Antibody Fv variants against the monooxygenase YcnE

The target is the monooxygenase YcnE from Bacillaceae, and the binder is an antibody Fv with a heavy chain (HC) and a light chain (LC).

Target sequence: MLVLHAFFKVDPNQREEYLGHARQVMEGSKAEEGCNSYHLYEDTLVPNAFVMVEEWKDAAALEYHFGTAHYKAFKEATVGMVVEPPQLVKYEVARKI

Starting binder, the first parent sequence: VH: EVQLQESGPSLVKPSQTLSLTCSVTGDSKKSFQLSWIRKFPGNKLEYMGYISLSGRTYYHPSLKSRISITRDTSKNQHYLQLSSVTTEDTATYYCANTSRGYWGEGTLVTVSA VL: DIVLTQSPATLSVTPGDSVSLSCRASQSVEKYLHWYQQKSHESPRLLIKYATQLESGIPSRFSGSGSGTDFTLSINSVETEDFGMYFCQQRQSKLLTFGGGTKLEIK

Predicted structure:
Amino acid sequence: MLVLHAFFKVDPNQREEYLGHARQVMEGSKAEEGCNSYHLYEDTLVPNAFVMVEEWKDAAALEYHFGTAHYKAFKEATVGMVVEPPQLVKYEVARKI
Amino acid sequence: EVQLQESGPSLVKPSQTLSLTCSVTGDSKKSFQLSWIRKFPGNKLEYMGYISLSGRTYYHPSLKSRISITRDTSKNQHYLQLSSVTTEDTATYYCANTSRGYWGEGTLVTVSA
Amino acid sequence: DIVLTQSPATLSVTPGDSVSLSCRASQSVEKYLHWYQQKSHESPRLLIKYATQLESGIPSRFSGSGSGTDFTLSINSVETEDFGMYFCQQRQSKLLTFGGGTKLEIK
């Protein structure tokens, strides 16, 4: 089981557009067989600092996700909306208790 | 490639409404966040406002009582209306997506009697 | 309003010189600052996004640095095509503001 955190620092003037694209990728991703969960959160102390918190069955599921049309559309649409390239942090889960 | 083109009258009389159209062509035409910016004589740039992908607007506070930004997504056109103009509204007017760096060629609008 | 102050107002150089243009913000804009070039009779051209990110298709002789309130656009070995106006733009707030510009001209 893999957990992925993707951190985005979003241009305040692109917030509405970003959230629209984020909604679309969340909807597409939640429909994938290998997706256990897929949610976007915002830091309450740092406006427009977002993290996508994702749980995937395994590495094959995550690799499939990166090849989907909805993921590629999200990446393409949001590249111009972030102050820096998104930071991805991946965890291999030994056990969920 | 995205292309932006401003159009409208180049001369407007004081107290009238300035009306401009921005035509959008190329990629990503269906919904397009678009800003209006003007450049005064002397090269001062002023951000006037925008219309978002969802159709929500934001206006410069100094213009809020006089400005309207609208769009027709079926025509890929955006519109600027600025009411009660004075000679101080003489400027080159641009439509732009400033996040992606797309700007129109600009159109000079002169306000004079 | 966030005020952006550009200096110098005019910079006269010979092709081949290296130059730096300053933009100072009245309050922190973090890295939410763009640089534009505008030549005579042309629309603004985006050069640098978010203080340091070179826009696709822009020559590598252009670079940006800074964060917070102090920003610099650098041109390494100015070419004849680089002469024109340069503007900074902040994007920290919904009310976008621009600097007054620096004119880069041939000496």

None of the binders described here was made or tested: structures and binding effects alike are computed predictions. Residues are numbered sequentially along each chain as shown, not by an antibody scheme.

1. The first variant carried the substitutions HC L53R and LC Q53M. In the parent sequence, HC Leu53 in CDR-H2 lay against target Glu17, while the side chain of LC Gln53 in CDR-L2 hydrogen-bonded to the backbone of target Val83. The predicted change in binding was a decrease, so the parent sequence was kept. The variant's pose was too uncertain to show its new contacts. Charge alone would have favored Arg beside the acidic Glu17, so the result remains unexplained.

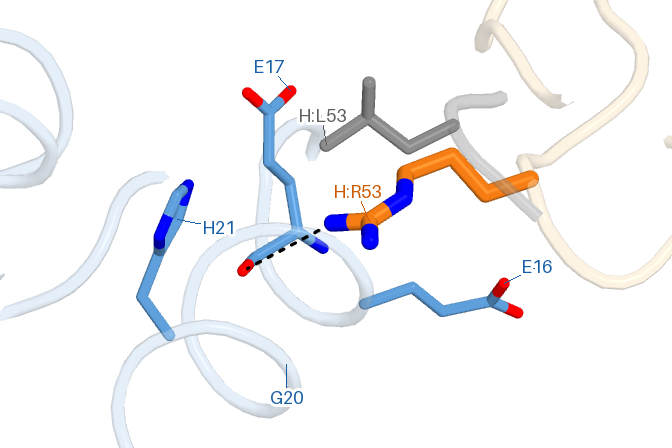
Close-up of HC L53R near target Glu16, Glu17, Gly20 and His21, with the old side chain in gray, the new one in orange and the target's residues in blue. The close-ups each come from a single predicted structure, whose polar contacts are dashed; the text follows the consensus of the predictions, so the two can differ.

2. The next variant combined HC S99D, LC Y32D and LC Y50H. HC Ser99 in CDR-H3 sat against target Gln14. LC Tyr32 in CDR-L1 covered target Asp11, Pro12 and Val83. LC Tyr50 in CDR-L2 hydrogen-bonded to Asp11 and to the backbone of Gly80, and also rested on Asp11, Val82 and Val83. Bearing these substitutions, the binder was predicted to bind the target less strongly, and the parent sequence stayed in place. No dependable view of the new contacts was available. A likely contributor is LC Asp32, which would bring negative charge close to target Asp11.

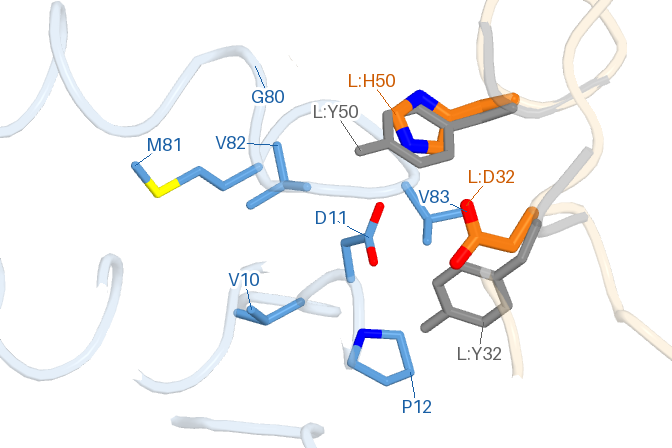
Close-up of LC Y50H and Y32D, with the variant laid onto the earlier design's pose, near target Asp11, Pro12, Gly80, Val82 and Val83.

3. This variant carried HC L53S, HC R56K and LC L96I. HC Leu53 lay against target Glu17, HC Arg56 in CDR-H2 only grazed Glu16, and LC Leu96 in CDR-L3 made slight contact with Asn13. The variant was predicted to associate with the target more readily than the parent sequence, and it became the new parent. HC Ser53 now hydrogen-bonded to Glu17 through both its backbone and its side chain, HC Lys56 rested on Glu16, and LC Ile96 rested on Asn13. HC Gln33 also reached Glu17, while HC Ser52 and Ser54 lost their hydrogen bonds to Glu16. A small polar residue probably suits the position facing Glu17, although the three substitutions were not separated.

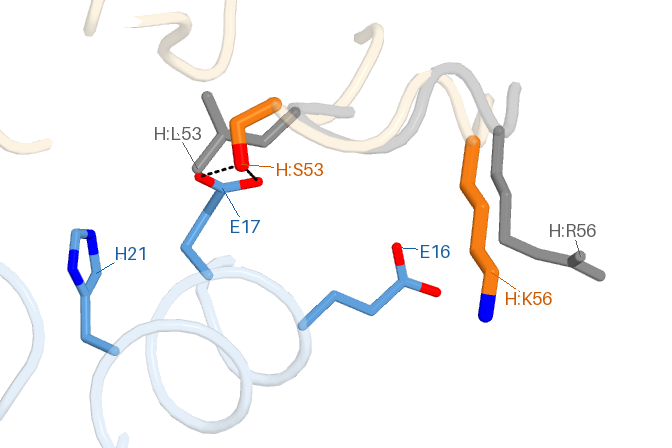
Close-up of HC L53S and R56K near target Glu16, Glu17 and His21.

4. Here LC Y32M was paired with LC S93P. LC Tyr32 touched target Lys9, Asp11, Pro12 and Val83, and the backbone of LC Ser93 in CDR-L3 hydrogen-bonded to Asn13. Introducing the pair into the parent sequence was expected to weaken binding greatly, so neither was carried forward. The new contacts could not be modelled reliably. Proline restricts the backbone, which may have disturbed the bond to Asn13; the share due to Met32 is unknown.

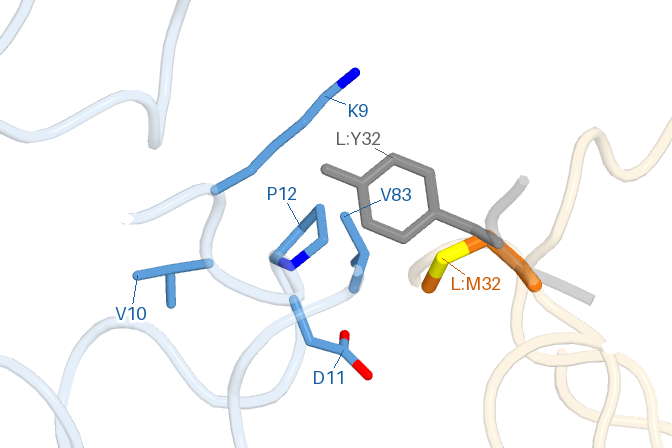
Close-up of LC Y32M near target Lys9, Asp11, Pro12 and Val83.

5. The substitutions were HC K29I and HC S53L, the second restoring the starting residue. HC Lys29 in CDR-H1 had no lasting contact with the target, whereas HC Ser53 hydrogen-bonded to Glu17 through backbone and side chain. The predicted change in binding was a decrease, and the parent sequence was retained. HC Leu53 rested on Glu16 and Glu17 and made a backbone hydrogen bond to Glu16. HC Ser52 and Ser54 regained hydrogen bonds to Glu16, but HC Lys56 left it. The likely cost is that Leu, being nonpolar, cannot replace the side-chain hydrogen bond to Glu17.

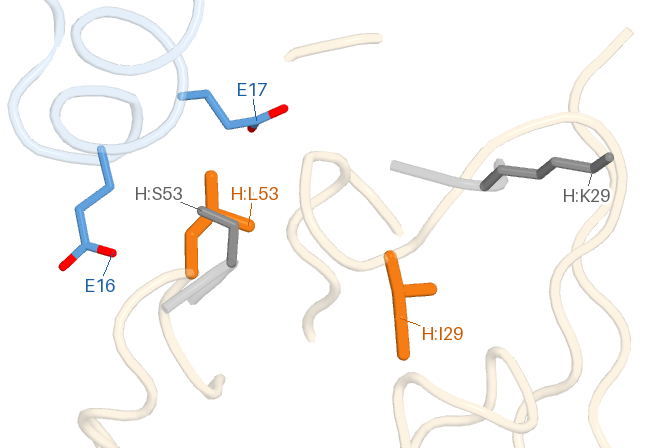
Close-up of HC S53L and K29I, with the old binder laid onto the new pose, near target Glu16 and Glu17.

6. This variant joined HC R100W, LC Y32W and LC Q53L. HC Arg100 in CDR-H3 made only passing contact with target Glu76 and Ala77. LC Tyr32 lay over Lys9, Asp11, Pro12 and Val83, and the side chain of LC Gln53 hydrogen-bonded to the backbone of Val83. Bearing all three, the binder was predicted to bind the target far less strongly, and the parent sequence was unchanged. Its contacts could not be placed with confidence. Trp is larger than Tyr and may not have fitted at LC position 32, but the other two substitutions could equally be responsible.

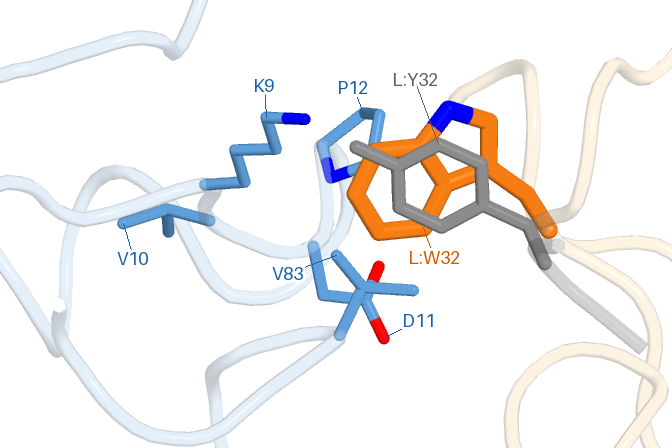
Close-up of LC Y32W near target Lys9, Asp11, Pro12 and Val83.

7. HC Y50S, HC R100K and LC Y50D were introduced together. HC Tyr50 in CDR-H2 brushed target Asn13, and HC Arg100 brushed Glu76 and Ala77. LC Tyr50 was much more engaged, with hydrogen bonds to Asp11 and the backbone of Gly80 and contact with Asp11, Val82 and Val83. The variant was predicted to associate much less readily than the parent sequence, which therefore remained. No trustworthy pose showed what replaced these contacts. LC Asp50 would probably have faced target Asp11 with the same negative charge.

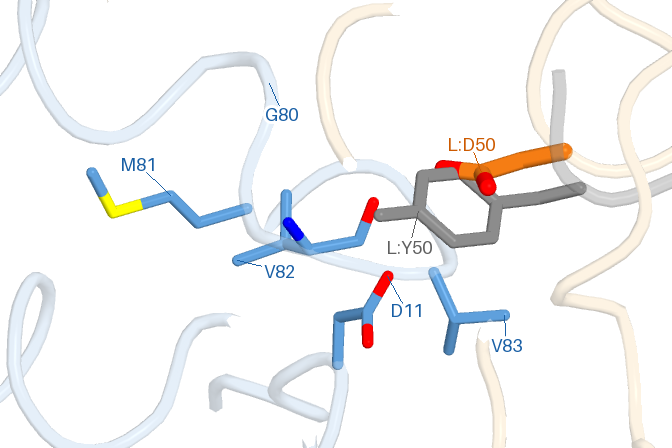
Close-up of LC Y50D, with the variant laid onto the earlier design's pose, near target Asp11, Gly80, Val82 and Val83.

8. LC Y50D appeared again, now with LC K31I and LC I96Y. LC Lys31 in CDR-L1 just reached target Val83, LC Ile96 rested on Asn13, and LC Tyr50 held the contacts described in the previous paragraph. Introducing these substitutions was expected to weaken binding greatly, and the parent sequence was kept. The new interface was not resolved. Repulsion between LC Asp50 and target Asp11 is again a reasonable inference, though the other two changes may have contributed.

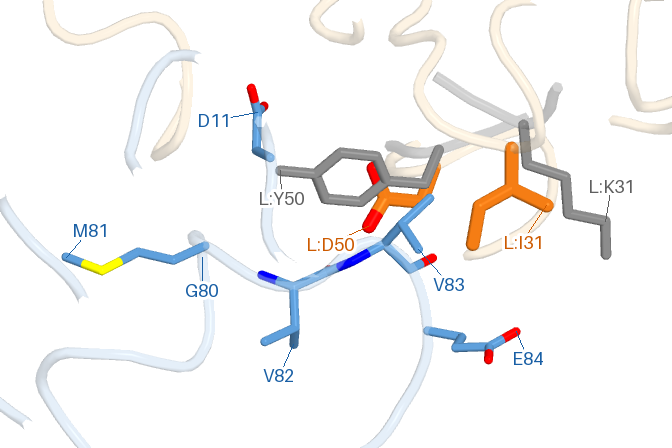
Close-up of LC Y50D and K31I, with the variant laid onto the earlier design's pose, near target Asp11, Gly80, Val83 and Glu84.

9. This variant carried HC Y50L and HC S53D. HC Tyr50 had only marginal contact with target Asn13, while HC Ser53 hydrogen-bonded to Glu17 through backbone and side chain. The predicted change in binding was a large decrease, so the substitutions were dropped. The new contacts were too uncertain to describe. Asp at HC position 53 would place a negative charge near the negative Glu17, a probable source of some of the loss.

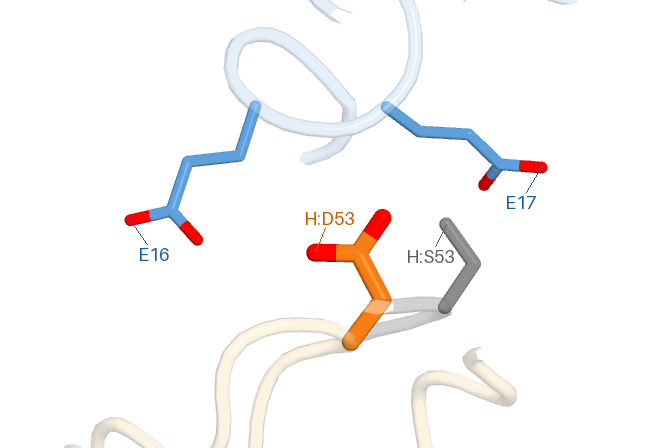
Close-up of HC S53D near target Glu16 and Glu17.

10. HC S54F was combined with LC Q53Y. HC Ser54 had no stable contact with the target in the parent sequence, and the side chain of LC Gln53 hydrogen-bonded to the backbone of Val83. Bearing both substitutions, the binder was predicted to bind the target far more strongly, and it became the new parent sequence. HC Phe54 now lay against target Gly20, His21 and Gln24, whereas LC Tyr53 only skimmed Val83 and Glu84. Elsewhere, HC Arg100 formed a salt bridge with Glu76, LC Arg91 gained a hydrogen bond to Asn13, and HC Gln33 exchanged its bond to the backbone of Asn13 for one to Gln14. HC Lys56 lost its contact with Glu16, and LC Glu30 its salt bridge with Lys9. The large aromatic side chain of Phe54 probably helped by covering a surface that Ser had left untouched, but LC Tyr53 was not tested apart from it.

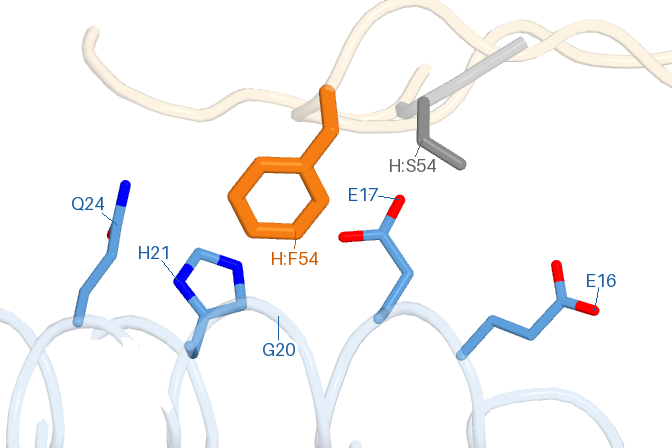
Close-up of HC S54F near target Glu17, Gly20, His21 and Gln24.

11. The substitutions were HC Y50N, LC Y53F and LC S93H. HC Tyr50 now touched target Glu17 only lightly, LC Tyr53 did the same with Val83 and Glu84, and the backbone of LC Ser93 hydrogen-bonded to Asn13. The variant was predicted to associate more readily than the parent sequence and replaced it. HC Asn50 had no lasting target contact, LC Phe53 stayed near Val83, and LC His93 kept the backbone bond to Asn13. LC Ile96 again rested on Asn13. These small changes do not clearly explain the improvement, nor show which substitution mattered.

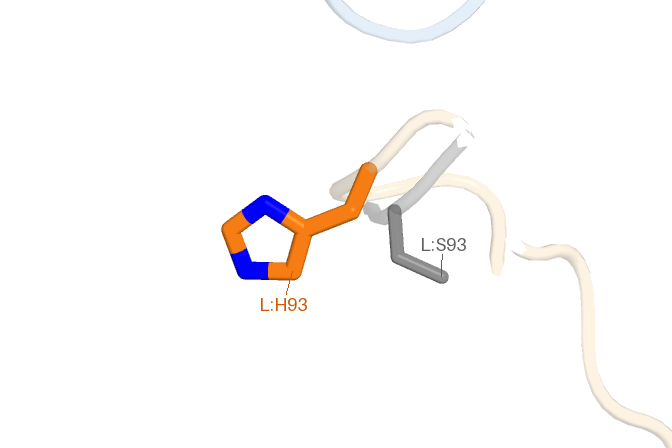
Close-up of LC S93H, where no target residue is close enough to be drawn.

12. This variant paired HC F54Y with LC Y50Q. HC Phe54 lay against target Gly20, His21 and Gln24. LC Tyr50 hydrogen-bonded to Asp11 and rested on Asp11 and Val83. Introducing the pair was expected to weaken binding greatly, and the parent sequence stayed as it was. The replacement contacts were not reliably modelled. Gln lacks the aromatic ring of Tyr, which may account for part of the loss at LC position 50; the effect of HC Tyr54 cannot be separated.

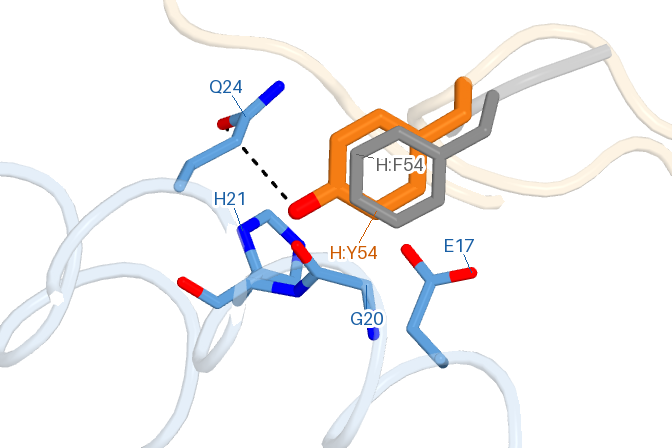
Close-up of HC F54Y near target Glu17, Gly20, His21 and Gln24.

13. HC K29I and HC S53L returned, this time with LC I96L. HC Lys29 still had no steady target contact, HC Ser53 held its backbone and side-chain hydrogen bonds to Glu17, and LC Ile96 rested on Asn13. The predicted change in binding was a large decrease, and the parent sequence was kept. No firm picture of the new contacts emerged. As before, nonpolar Leu could not have supplied the side-chain hydrogen bond that Ser53 made to Glu17.

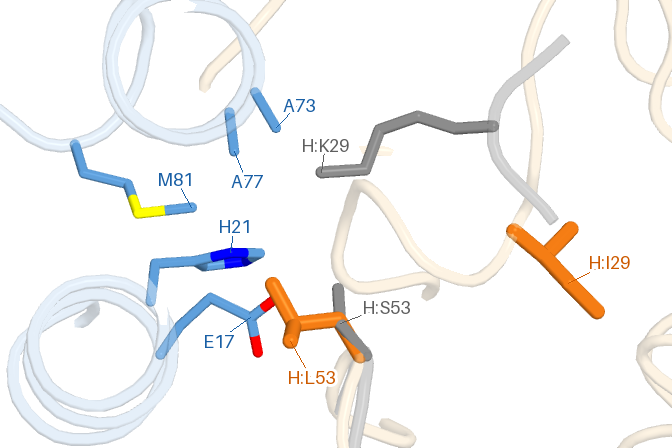
Close-up of HC S53L and K29I, with the variant laid onto the earlier design's pose, near target Glu17, His21, Ala73, Ala77 and Met81.

14. Three substitutions were made here: HC S53G, HC R100T and LC R91Y. HC Ser53 hydrogen-bonded to target Glu17, and HC Arg100 formed a salt bridge with Glu76. LC Arg91 in CDR-L3 formed a salt bridge with Asp11, and hydrogen-bonded to and rested on Asn13. Bearing these substitutions, the binder was predicted to bind the target far less strongly, so none was carried forward. The new pose was not dependable. The simplest inference is that losing two positive charges opposite Glu76 and Asp11 was costly.

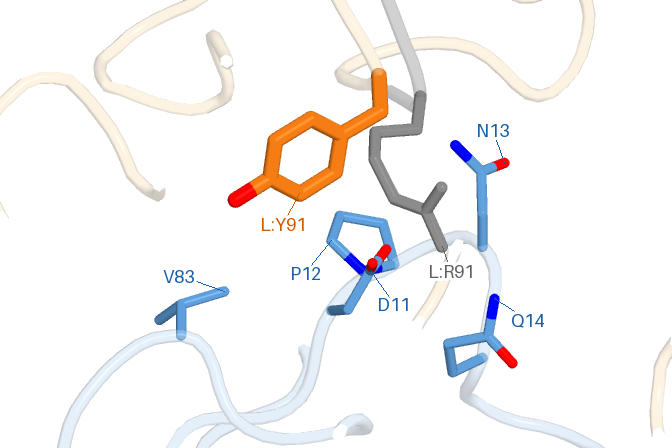
Close-up of LC R91Y near target Asp11, Pro12, Asn13, Gln14 and Val83.

15. This variant combined HC S53D, HC S99K and LC K94R. HC Ser53 hydrogen-bonded to target Glu17, HC Ser99 sat against Gln14 and Gly80, and LC Lys94 made a backbone hydrogen bond to Asn13. The variant was predicted to associate less readily than the parent sequence, which was retained. HC Asp53 kept its backbone bond to Glu17 and gained contact and a hydrogen bond with His21. HC Lys99 reached Met81 and hydrogen-bonded to the backbone of Ala77, and LC Arg94 kept the bond to Asn13. Despite these gains, HC Asp53 lay close to the like-charged Glu17, a plausible penalty.

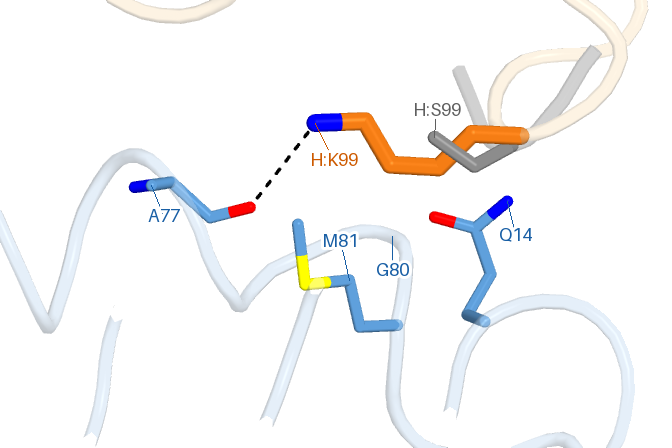
Close-up of HC S99K near target Gln14, Ala77, Gly80 and Met81.

16. The substitutions were HC F54Y, HC S99N and LC F53I. HC Phe54 covered target Gly20, His21 and Gln24, HC Ser99 sat against Gln14 and Gly80, and LC Phe53 lightly touched Val83. Introducing all three was expected to weaken binding greatly, and the parent sequence was kept. Yet HC Tyr54 held the same surface and added hydrogen bonds to His21 and to the backbone of Gly20 and His21. HC Asn99 hydrogen-bonded to Gln14 and the backbone of Gly80, HC Ser53 gained a bond to His21, and LC Ile53 stayed near Val83. The contacts do not explain the loss.

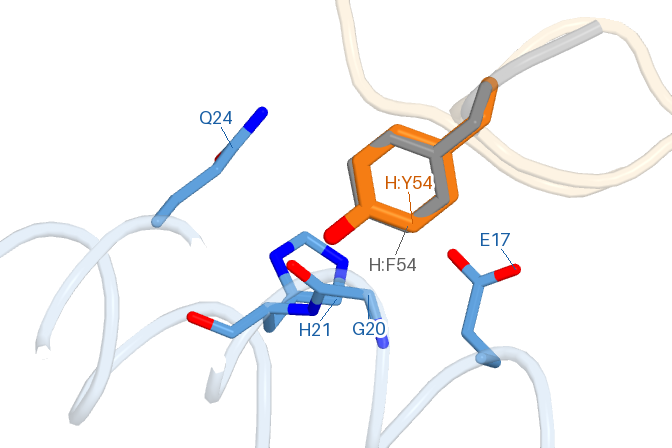
Close-up of HC F54Y near target Glu17, Gly20, His21 and Gln24.

17. HC S99N was tried again, with LC F53N and LC I96V. HC Ser99 sat against target Gln14 and Gly80, LC Phe53 lightly touched Val83, and LC Ile96 rested on Asn13. The predicted change in binding was a large decrease, and the parent sequence was unchanged. HC Asn99 hydrogen-bonded to Gln14 and the backbone of Gly80, and LC Asn53 to the backbone of Val83. LC Tyr50 gained contact with Val82, but LC Val96 only brushed Asn13 and LC Lys94 lost its backbone bond there. Val is smaller than Ile, which may explain the weaker contact with Asn13.

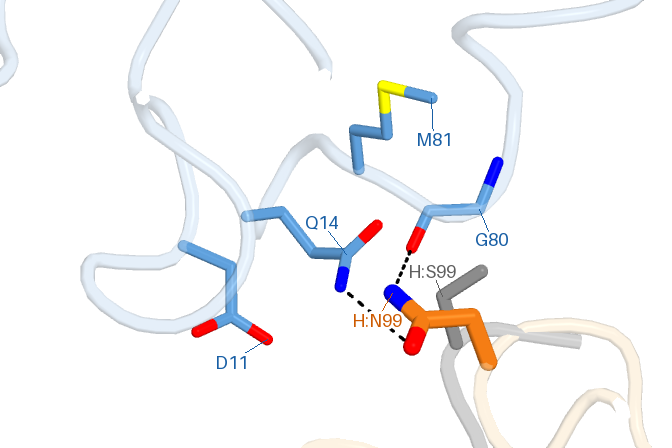
Close-up of HC S99N near target Asp11, Gln14, Gly80 and Met81.

The best design overall was the variant of paragraph 11, predicted to bind far more strongly than the starting binder. It differed from the start by HC Y50N, L53S, S54F and R56K, and by LC Q53F, S93H and L96I.

Final binder: VH: EVQLQESGPSLVKPSQTLSLTCSVTGDSKKSFQLSWIRKFPGNKLEYMGNISSFGKTYYHPSLKSRISITRDTSKNQHYLQLSSVTTEDTATYYCANTSRGYWGEGTLVTVSA VL: DIVLTQSPATLSVTPGDSVSLSCRASQSVEKYLHWYQQKSHESPRLLIKYATFLESGIPSRFSGSGSGTDFTLSINSVETEDFGMYFCQQRQHKLITFGGGTKLEIK

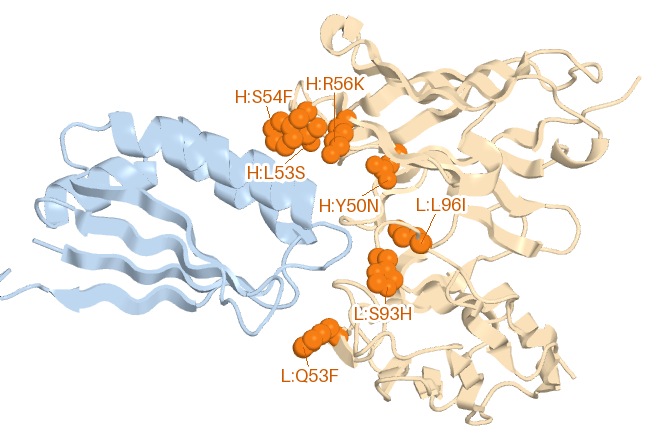
The whole final complex, with the target in pale blue, the binder in pale orange and the side chains that differ from the start shown as orange spheres.

On the heavy chain, the predictions favored a large aromatic residue at position 54, against target Gly20, His21 and Gln24. Phe arrived with the largest gain, and both variants with Tyr there were far weaker, though other substitutions came with each. Position 53, facing Glu17, favored small, polar Ser; variants with Leu, Arg, Gly or Asp were all weaker, and Asp adds a like charge. Ser was also favored at position 99, near Gln14 and Gly80, even though Asn and Lys made additional contacts. Arg100 should be kept for its salt bridge with Glu76.

On the light chain, the predictions favored keeping Tyr at positions 32 and 50, around Asp11, Pro12 and Val83; acidic replacements are best avoided beside Asp11. Arg91 pairs with Asp11 and should stay positive. At position 93 the backbone bond to Asn13 matters more visibly than the side chain, so Pro is a risk. Ile at position 96 suited Asn13 better than Val, Leu or Tyr appeared to. Aromatic residues at position 53 accompanied both later gains, though their contacts were too slight to say why.

Most of these substitutions were tested in groups, so the lessons are tendencies, not isolated effects. Overall, this target appears to want an aromatic contact on its Gly20 to Gln24 helix, positive charge opposite Asp11 and Glu76, and no added negative charge near Asp11 or Glu17. More hydrogen bonds alone did not predict stronger binding.